# Reshaping a nanobody, swap by swap

Our target was a bacterial DUF4258 domain-containing protein: MKLITKIRNYIKNGKYEVTEHADKEAQDDDVSISDIKNAILNGEIVKKYTHDPRGTRYKILGKTLDNQDLFVICKFNDIQEVKIITVFIKEEP

The starting nanobody, numbered sequentially rather than by an antibody scheme, was: QVQLVQSGGGLVQAGGSLRLSCAASVRISSFYDMGWYRQAPGKQRELVADITRSGGTLYADSGKGRFTISRDNAKNTVYLQMNRLKPEDTAVYYCHAHRRLTSKGQAWGQGTQVTVSS

Co-folded model of the target and the binder:
């Protein structure tokens, strides 16, 4: 099973948490949990951060429901959930 | 504490329709989104549909094309219209809302049984 498929399955099952940092970032950009879910469900992993002693983090690029590019940084946590650490809108050049 | 009170549901023959309702104790325009999950016996809870406060919608594949989520801010209520029901749709359906994206901002309804007989 592809890694992105595993992450998507956790999202579909509601097995995720959102950090206070990511919540604040989402509020600042008017990004909903549905936008984050959509970006993960239809996006792709564009970077892995493998040198973090706290565990591997994944950067996903996908679309919000209104078609903006959204980066989602997440990891697996110890309780078999996806932890959403950071979200931000990709700025256009 | 936000309260979500569900209604609708019941027993229906395959091919039939049901509409689920979920009324909130506070204005639903203050939520990031609302949605529906379902859980069949022995299975994990799964997303059915979400709707944002601006009206954007997200549907899981299992009900896509058959289920419609909508909201009525004046009635403080979200709806799930389920058409062409199949026995595989049998589950307890839960209304869900996010006021904040953290776990402290989540609220769940009490659950409504939907049973689809062949």
């Amino acid at each position: 099973m592809k890694l992105i498929t595993k992450i998507r399955n956790y999202i579909k099952n509601g097995k995720y948490e959102v950090t206070e940092h990511a919540d604040k970032e989402a509020q600042d950009d008017d990004v909903s949990i549905s936008d984050i879910k959509n970006a993960i469900l239809n996006g792709e992993i564009v970077k892995k951060y493998t040198h973090d002693p706290r565990g591997t983090r994944y950067k996903i690029l996908g679309k919000t429901l209104d078609n903006q590019d959204l980066f989602v940084i997440c990891k697996f946590n110890d309780i078999q959930e996806v932890k959403i650490i950071t979200v931000f809108i990709k700025e256009e050049p | 504490q936000v309260q979500l009170v569900q209604s609708g549901g019941g027993l229906v023959q395959a091919g039939g329709s049901l509409r689920l309702s979920c009324a909130a104790s506070v204005r639903i325009s203050s939520f990031y989104d609302m949605g529906w999950y379902r859980q069949a016996p022995g299975k994990q809870r799964e997303l059915v549909a979400d709707i944002t406060r601006s009206g954007g919608t997200l549907y899981a594949d299992s009900g896509k094309g058959r289920f419609t989520i909508s909201r009525d801010n004046a009635k403080n209520t979200v709806y799930l219209q389920m058409n062409r029901l199949k026995p595989e749709d049998t589950a307890v359906y839960y209304c869900h809302a996010h006021r904040r994206l953290t776990s402290k901002g989540q609220a769940w309804g009490q659950g409504t049984q939907v049973t689809v007989s062949s």

None of these binders was made or tested, so every structure and binding effect is a prediction.

## Candidate 1

We began with two binder swaps, D to N at position 33 and L to R at position 101. D33 had hydrogen-bonded to target S34, while L101 lay against target V18, D23 and I33. With these swaps, binding was expected to fall sharply relative to the starting design.

No reliable bound arrangement emerged. Losing the aspartate's charge or pushing arginine into a partly greasy site could each have been responsible. The starting sequence remained our working design.

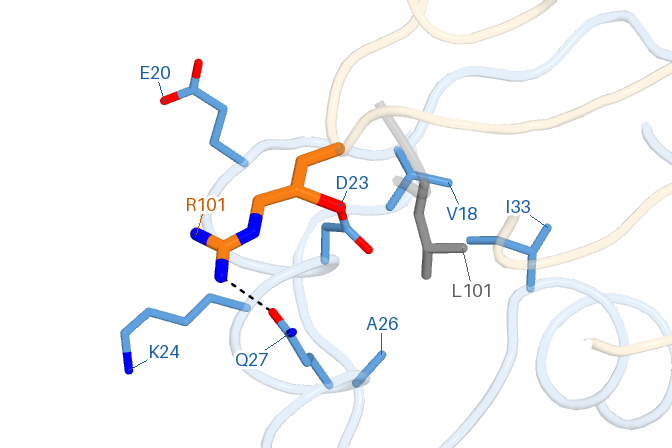
L to R at position 101, with the old side chain gray, the new one orange and target residues, including V18, D23 and I33, blue. The close-ups each come from a single predicted structure, whose polar contacts are dashed; the text counts only contacts that most of the models share.

## Candidate 2

Next came R to K at position 53 and T to Q at position 102. R53 had no lasting target contact, and T102 rested on target E20 and D23. The predicted outcome was a gain in binding, and this became the working design.

K53 still found no partner, and Q102 only brushed the target. Elsewhere, binder H98 and Q106 gained contacts with target Y16, while L101 traded target V18 and I33 for K24. Perhaps the benefit came from their loop, CDR3, resettling.

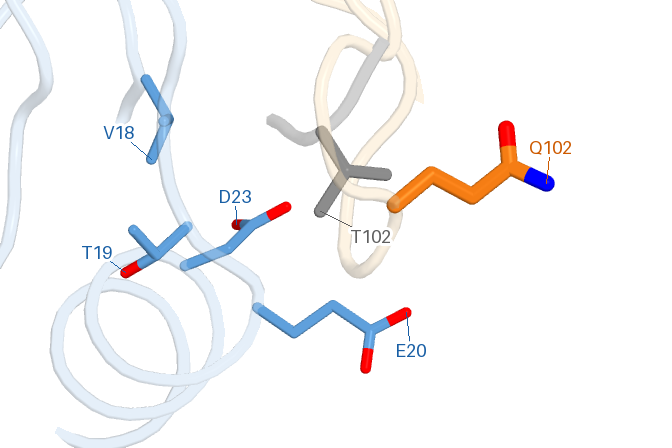
T to Q at position 102, beside target V18, T19, E20 and D23.

## Candidate 3

Here we had R to G at position 100 and L to V at position 101. R100 had formed a salt bridge with target D23 and a hydrogen bond to the V31 backbone; L101 touched target D23, K24 and Q27. When the pair entered the working design, modelled binding weakened, so it was dropped.

V101 nestled among target V18, A26, I33 and their neighbours, but G100 merely grazed I33. The new packing apparently could not repay the lost polar bonds.

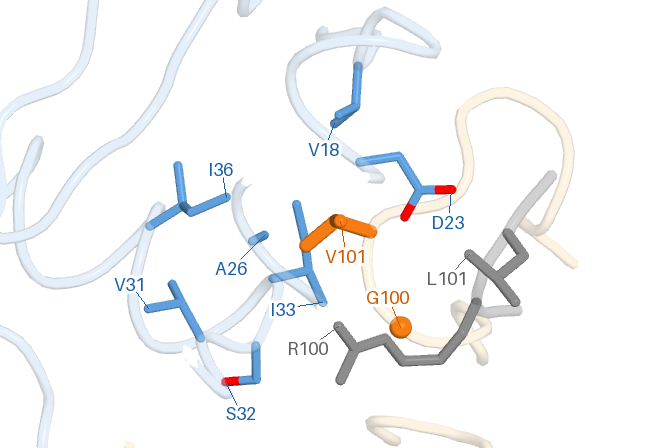
R to G at position 100 and L to V at position 101 near target V18, D23 and I33, with the old binder laid onto the new pose.

## Candidate 4

This candidate combined D to I at position 33, L to F at position 58 and R to K at position 100. D33 had bonded to the target backbone at I33 and S34, L58 touched target N38, and R100 paired with target D23. Binding was expected to drop far below that of the working design.

The binder could not be placed with confidence. One suspect was isoleucine, which cannot accept hydrogen bonds from the backbone amides exposed where a helix begins.

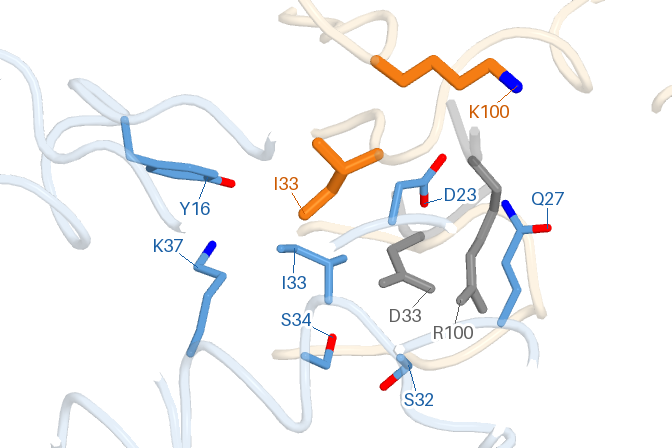
D to I at position 33 and R to K at position 100, with target D23, I33 and S34.

## Candidate 5

Now the swaps were G to R at position 56, L to N at position 58 and Q to N at position 102. On the target, G56 had skimmed L65, L58 met N38, and Q102 brushed V18, E20 and D23. The computed outcome was a large loss of binding.

There was no dependable complex to inspect. Arginine may have crowded the binder's CDR2 loop, or asparagine may have given up useful leucine packing.

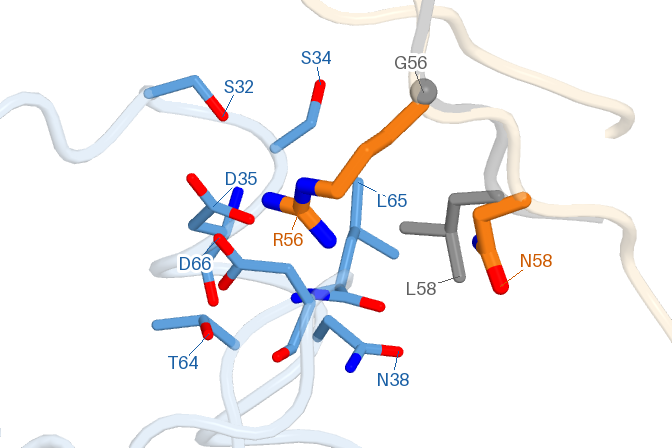
G to R at position 56 and L to N at position 58, overlaid on the earlier pose near target N38 and L65.

## Candidate 6

We then came to T to H at position 52 and K to Y at position 104. T52 had leaned on target S32, and K104 made a salt bridge with target E81. When both were introduced, predicted binding was greatly weakened.

No convincing pose was found. Tyrosine could not have kept the charge pair, and histidine may have been too bulky beside target S32.

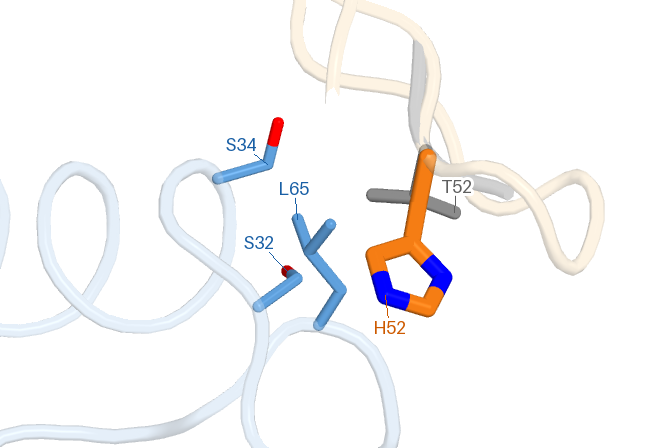
T to H at position 52, with target S32, S34 and L65.

## Candidate 7

Both swaps here lay in CDR2: G to S at position 56 and L to H at position 58. G56 had sat lightly by target L65, and L58 against target N38. For this variant, binding was expected to decrease steeply.

Its placement was uncertain. As in candidate 5, both positions changed together, so we could not separate a need for glycine's flexibility from a need for leucine's shape.

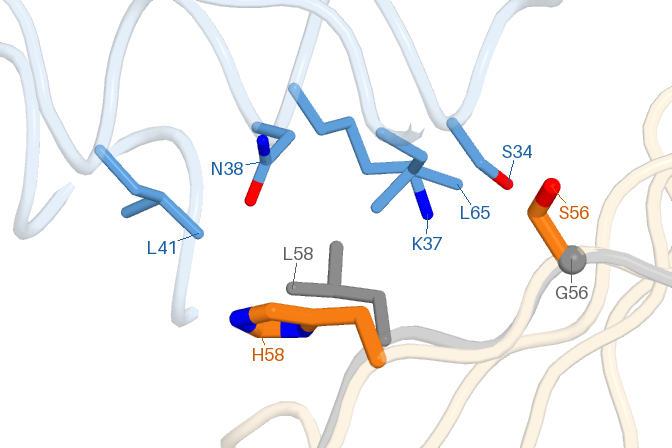
G to S at position 56 and L to H at position 58, overlaid on the earlier pose near target K37, N38 and L65.

## Candidate 8

Next were Y to K at position 32 and S to R at position 103. Y32, in CDR1, had no stable partner, and S103 just reached target V18 and E20. The outcome was a predicted gain in binding, and both swaps joined the working design.

K32 hydrogen-bonded to the backbone of target V31. R103 bonded to the backbone of target Y16 and formed salt bridges with E17 and E81. Long, positive side chains plausibly reached partners the old residues had missed, though either swap could have supplied the gain.

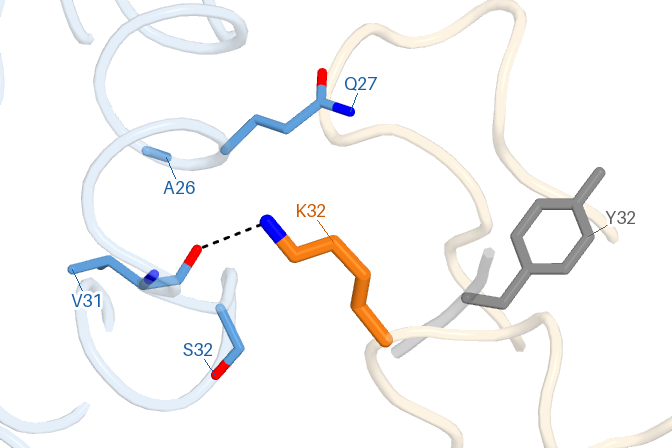
Y to K at position 32, with target A26, Q27, V31 and S32.

## Candidate 9

This one carried H to K at position 96 and R to A at position 103. H96 had grazed target K37, while R103 held target Y16, E17 and E81. With these in the working design, computed binding weakened, and neither was kept.

K96 scarcely reached target Y16, A103 lost touch with the target, and binder H98 lost its hydrogen bond to Y16. That fitted a useful role for the arginine, without isolating it.

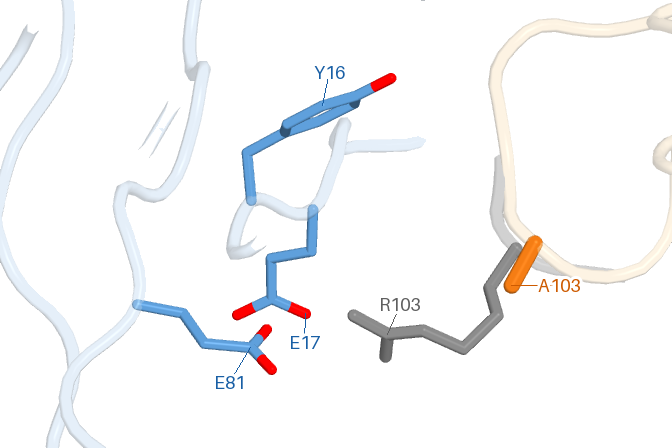
R to A at position 103, with target Y16, E17 and E81.

## Candidate 10

Here we had D to L at position 33, G to F at position 56 and L to H at position 101. On the target, D33 had bonded to S32, I33 and S34, G56 skimmed L65, and L101 lay against V18, D23 and I33. Binding was expected to decrease greatly.

No trustworthy pose remained. Leucine could not reproduce the aspartate's hydrogen bonds, and either new ring may have fitted poorly.

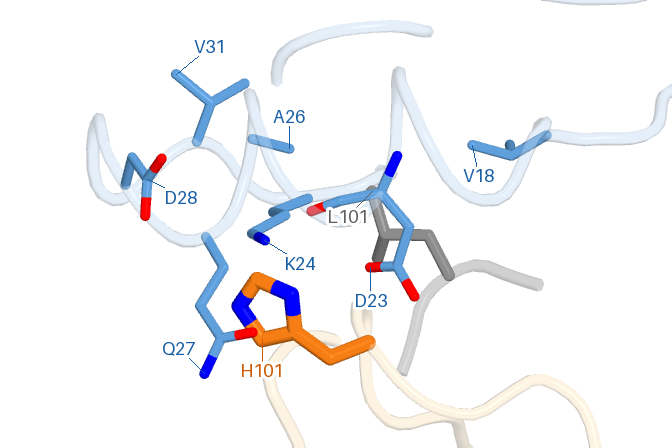
L to H at position 101, overlaid on the earlier pose near target V18, D23 and Q27.

## Candidate 11

Then came H to F at position 98 and Q to T at position 102. H98 had hydrogen-bonded to target Y16 and touched I33; Q102 lay along target T19, E20 and D23. The predicted outcome was no real change in binding, so the working design stood.

F98 kept the contact with target I33, and T102 those with E20 and D23. The Y16 bond vanished, as did binder K32's bond to target V31, suggesting that neither was essential.

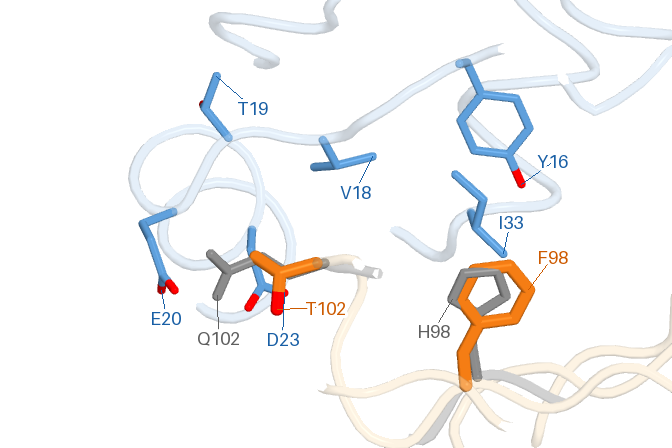
H to F at position 98 and Q to T at position 102, with target Y16, E20, D23 and I33.

## Candidate 12

The next pair was T to D at position 52 and R to K at position 100. T52 had lightly touched target S32, S34 and L65, while R100 engaged target D23 and Q27. When these were introduced, modelled binding became much weaker.

D52 hydrogen-bonded to target S32 but sat near the like charge of D35. K100 hardly reached target D23, although binder K32 picked up that salt bridge. Repulsion and the loss of arginine's broad bonding head were both plausible costs.

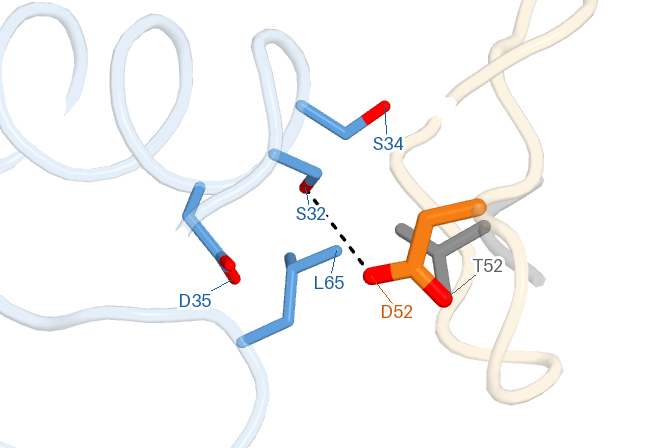
T to D at position 52, with target S32, S34, D35 and L65.

## Candidate 13

This candidate joined F to L at position 31, H to F at position 98 and Q to T at position 102. F31 had no persistent target contact; H98 met target Y16 and I33, and Q102 met target T19, E20 and D23. Binding was expected to increase, and all three entered the working design.

F98 rested on target I33, T102 on E20, and binder T52 returned to S32, while binder K32 and D33 shed some hydrogen bonds. Only L31 distinguished this from candidate 11, so it made the difference in this setting. Yet it had no steady partner, and the contacts did not explain the gain.

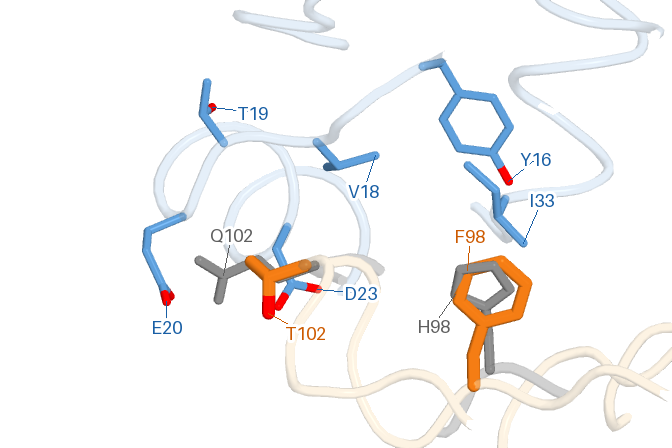
H to F at position 98 and Q to T at position 102, beside target Y16, T19, E20 and I33.

## Candidate 14

We moved on to T to V at position 52 and T to D at position 102. These threonines had touched target S32 and E20, respectively. The computed outcome was a heavy loss of binding.

V52 packed against target S32, S34 and L65, but D102 made no lasting contact, and binder Q44 lost its bond to target K15. The acidic target residues E20 and D23 may have repelled the aspartate, though losing the hydroxyl at position 52 could also have mattered.

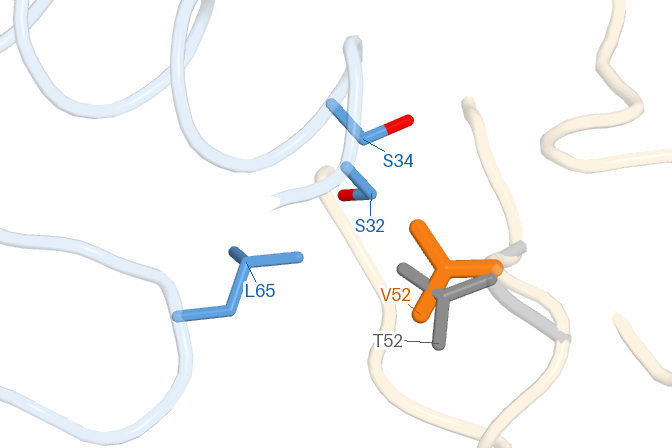
T to V at position 52, with target S32, S34 and L65.

## Candidate 15

Next were F to R at position 98 and R to Y at position 103. F98 had lain against target I33, and R103 bridged target E17 and E81. With both introduced, predicted binding was severely weakened.

R98 bonded to target G14 and Y16, while Y103 simply rested on E81. Binder D33 also lost its bonds to target S34. New contacts evidently did not make up for the packing and polar anchors surrendered.

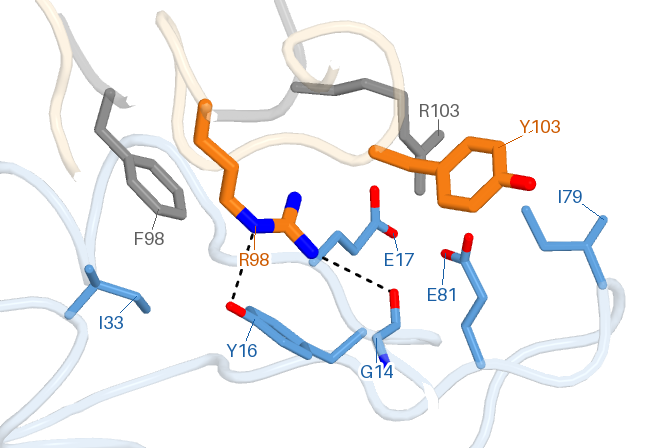
F to R at position 98 and R to Y at position 103, with target Y16, E17, I33 and E81.

## Candidate 16

Here the swaps were T to A at position 57, L to F at position 58 and F to Y at position 98. On the target, T57 had grazed L65, L58 touched K37 and N38, and F98 met I33. Binding was expected to fall far below that of the working design.

A57 still grazed target L65, F58 spread across N38, L41 and L65, and Y98 added a bond to Y16. However, binder Q44, D50 and T52 lost contacts with target K15, S34 and S32, respectively. The larger side chains may have nudged the binder out of register.

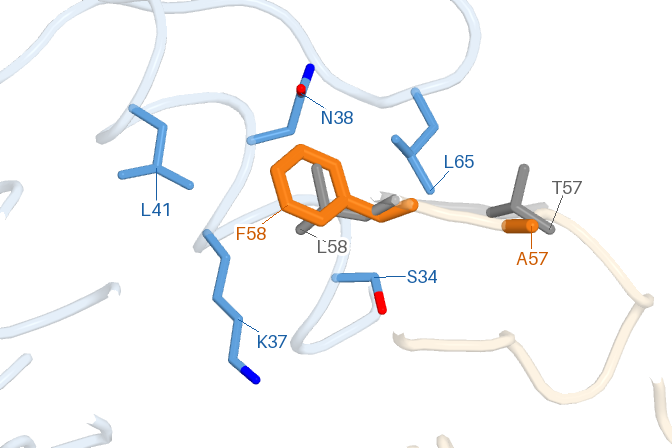
T to A at position 57 and L to F at position 58, with target K37, N38, L41 and L65.

## Candidate 17

Then we had F to A at position 98 and T to S at position 102. The old residues had rested on target I33 and E20, respectively. The predicted outcome was a loss of binding.

S102 hydrogen-bonded to target E20 and D23, but A98 scarcely reached I33. The extra bonds probably could not offset the gap left by the ring.

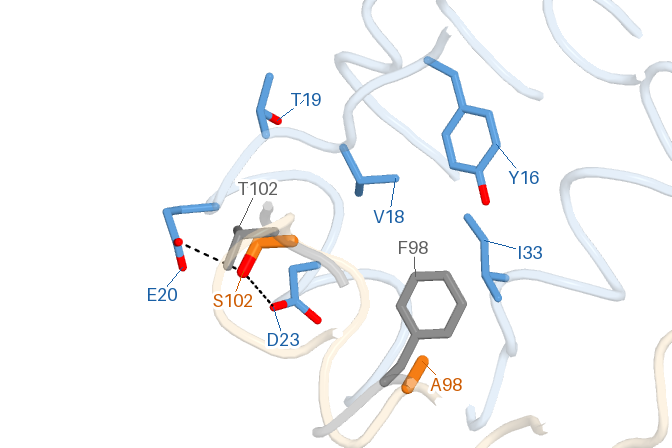
F to A at position 98 and T to S at position 102, with target E20, D23 and I33.

## Candidate 18

This pair was F to L at position 98 and T to D at position 102, again replacing the partners of target I33 and E20. When they entered the working design, modelled binding weakened sharply.

L98 still packed against target I33, but D102 only brushed V18, and binder R100 lost its salt bridge to target D23. As in candidate 14, an acid beside an acidic patch was the likely difficulty.

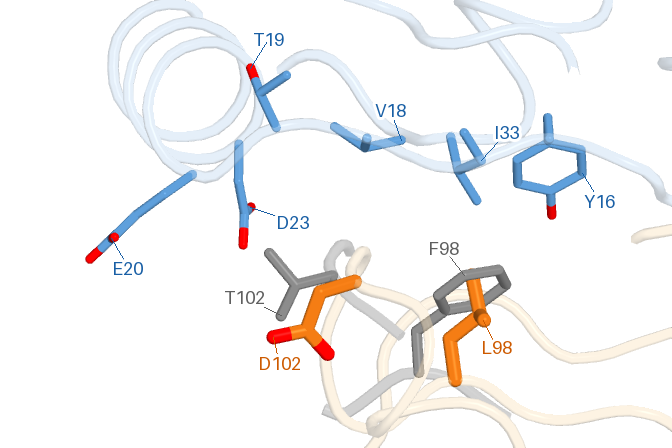
F to L at position 98 and T to D at position 102, with target V18, E20, D23 and I33.

## What the predictions favored

Candidate 13 was the best overall, with far better predicted binding than the start: QVQLVQSGGGLVQAGGSLRLSCAASVRISSLKDMGWYRQAPGKQRELVADITKSGGTLYADSGKGRFTISRDNAKNTVYLQMNRLKPEDTAVYYCHAFRRLTRKGQAWGQGTQVTVSS

It carried F to L at position 31, Y to K at position 32, R to K at position 53, H to F at position 98 and S to R at position 103. Position 102 had returned to threonine.

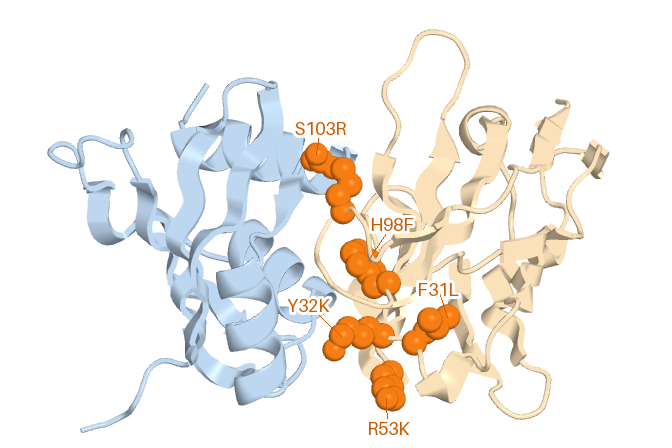
The final complex, with the target pale blue, the binder pale orange and side chains changed from the start as orange spheres.

So what did this target want? The predictions favored arginines facing its acids, with binder R100 at target D23 and R103 at E17 and E81. They favored aspartates at the helix beginning with target I33, where binder D33 bonded to S34 and the untouched D50 held S34 and K37. Hydrophobic F98 and L101 covered target I33, with L101 also reaching V18, although histidine served comparably at position 98. Framework residues Y37, Q44 and L47 added hydrogen bonds but were never varied.

The predictions also favored keeping T52, G56 and L58 in CDR2, and a neutral polar residue at position 102. They disfavored acids at positions 52 and 102, extra bulk in CDR2, and replacing D33 or either arginine. Because swaps came in groups, these preferences remained inferences, but new contacts repeatedly failed to improve predicted binding when those charged anchors were lost.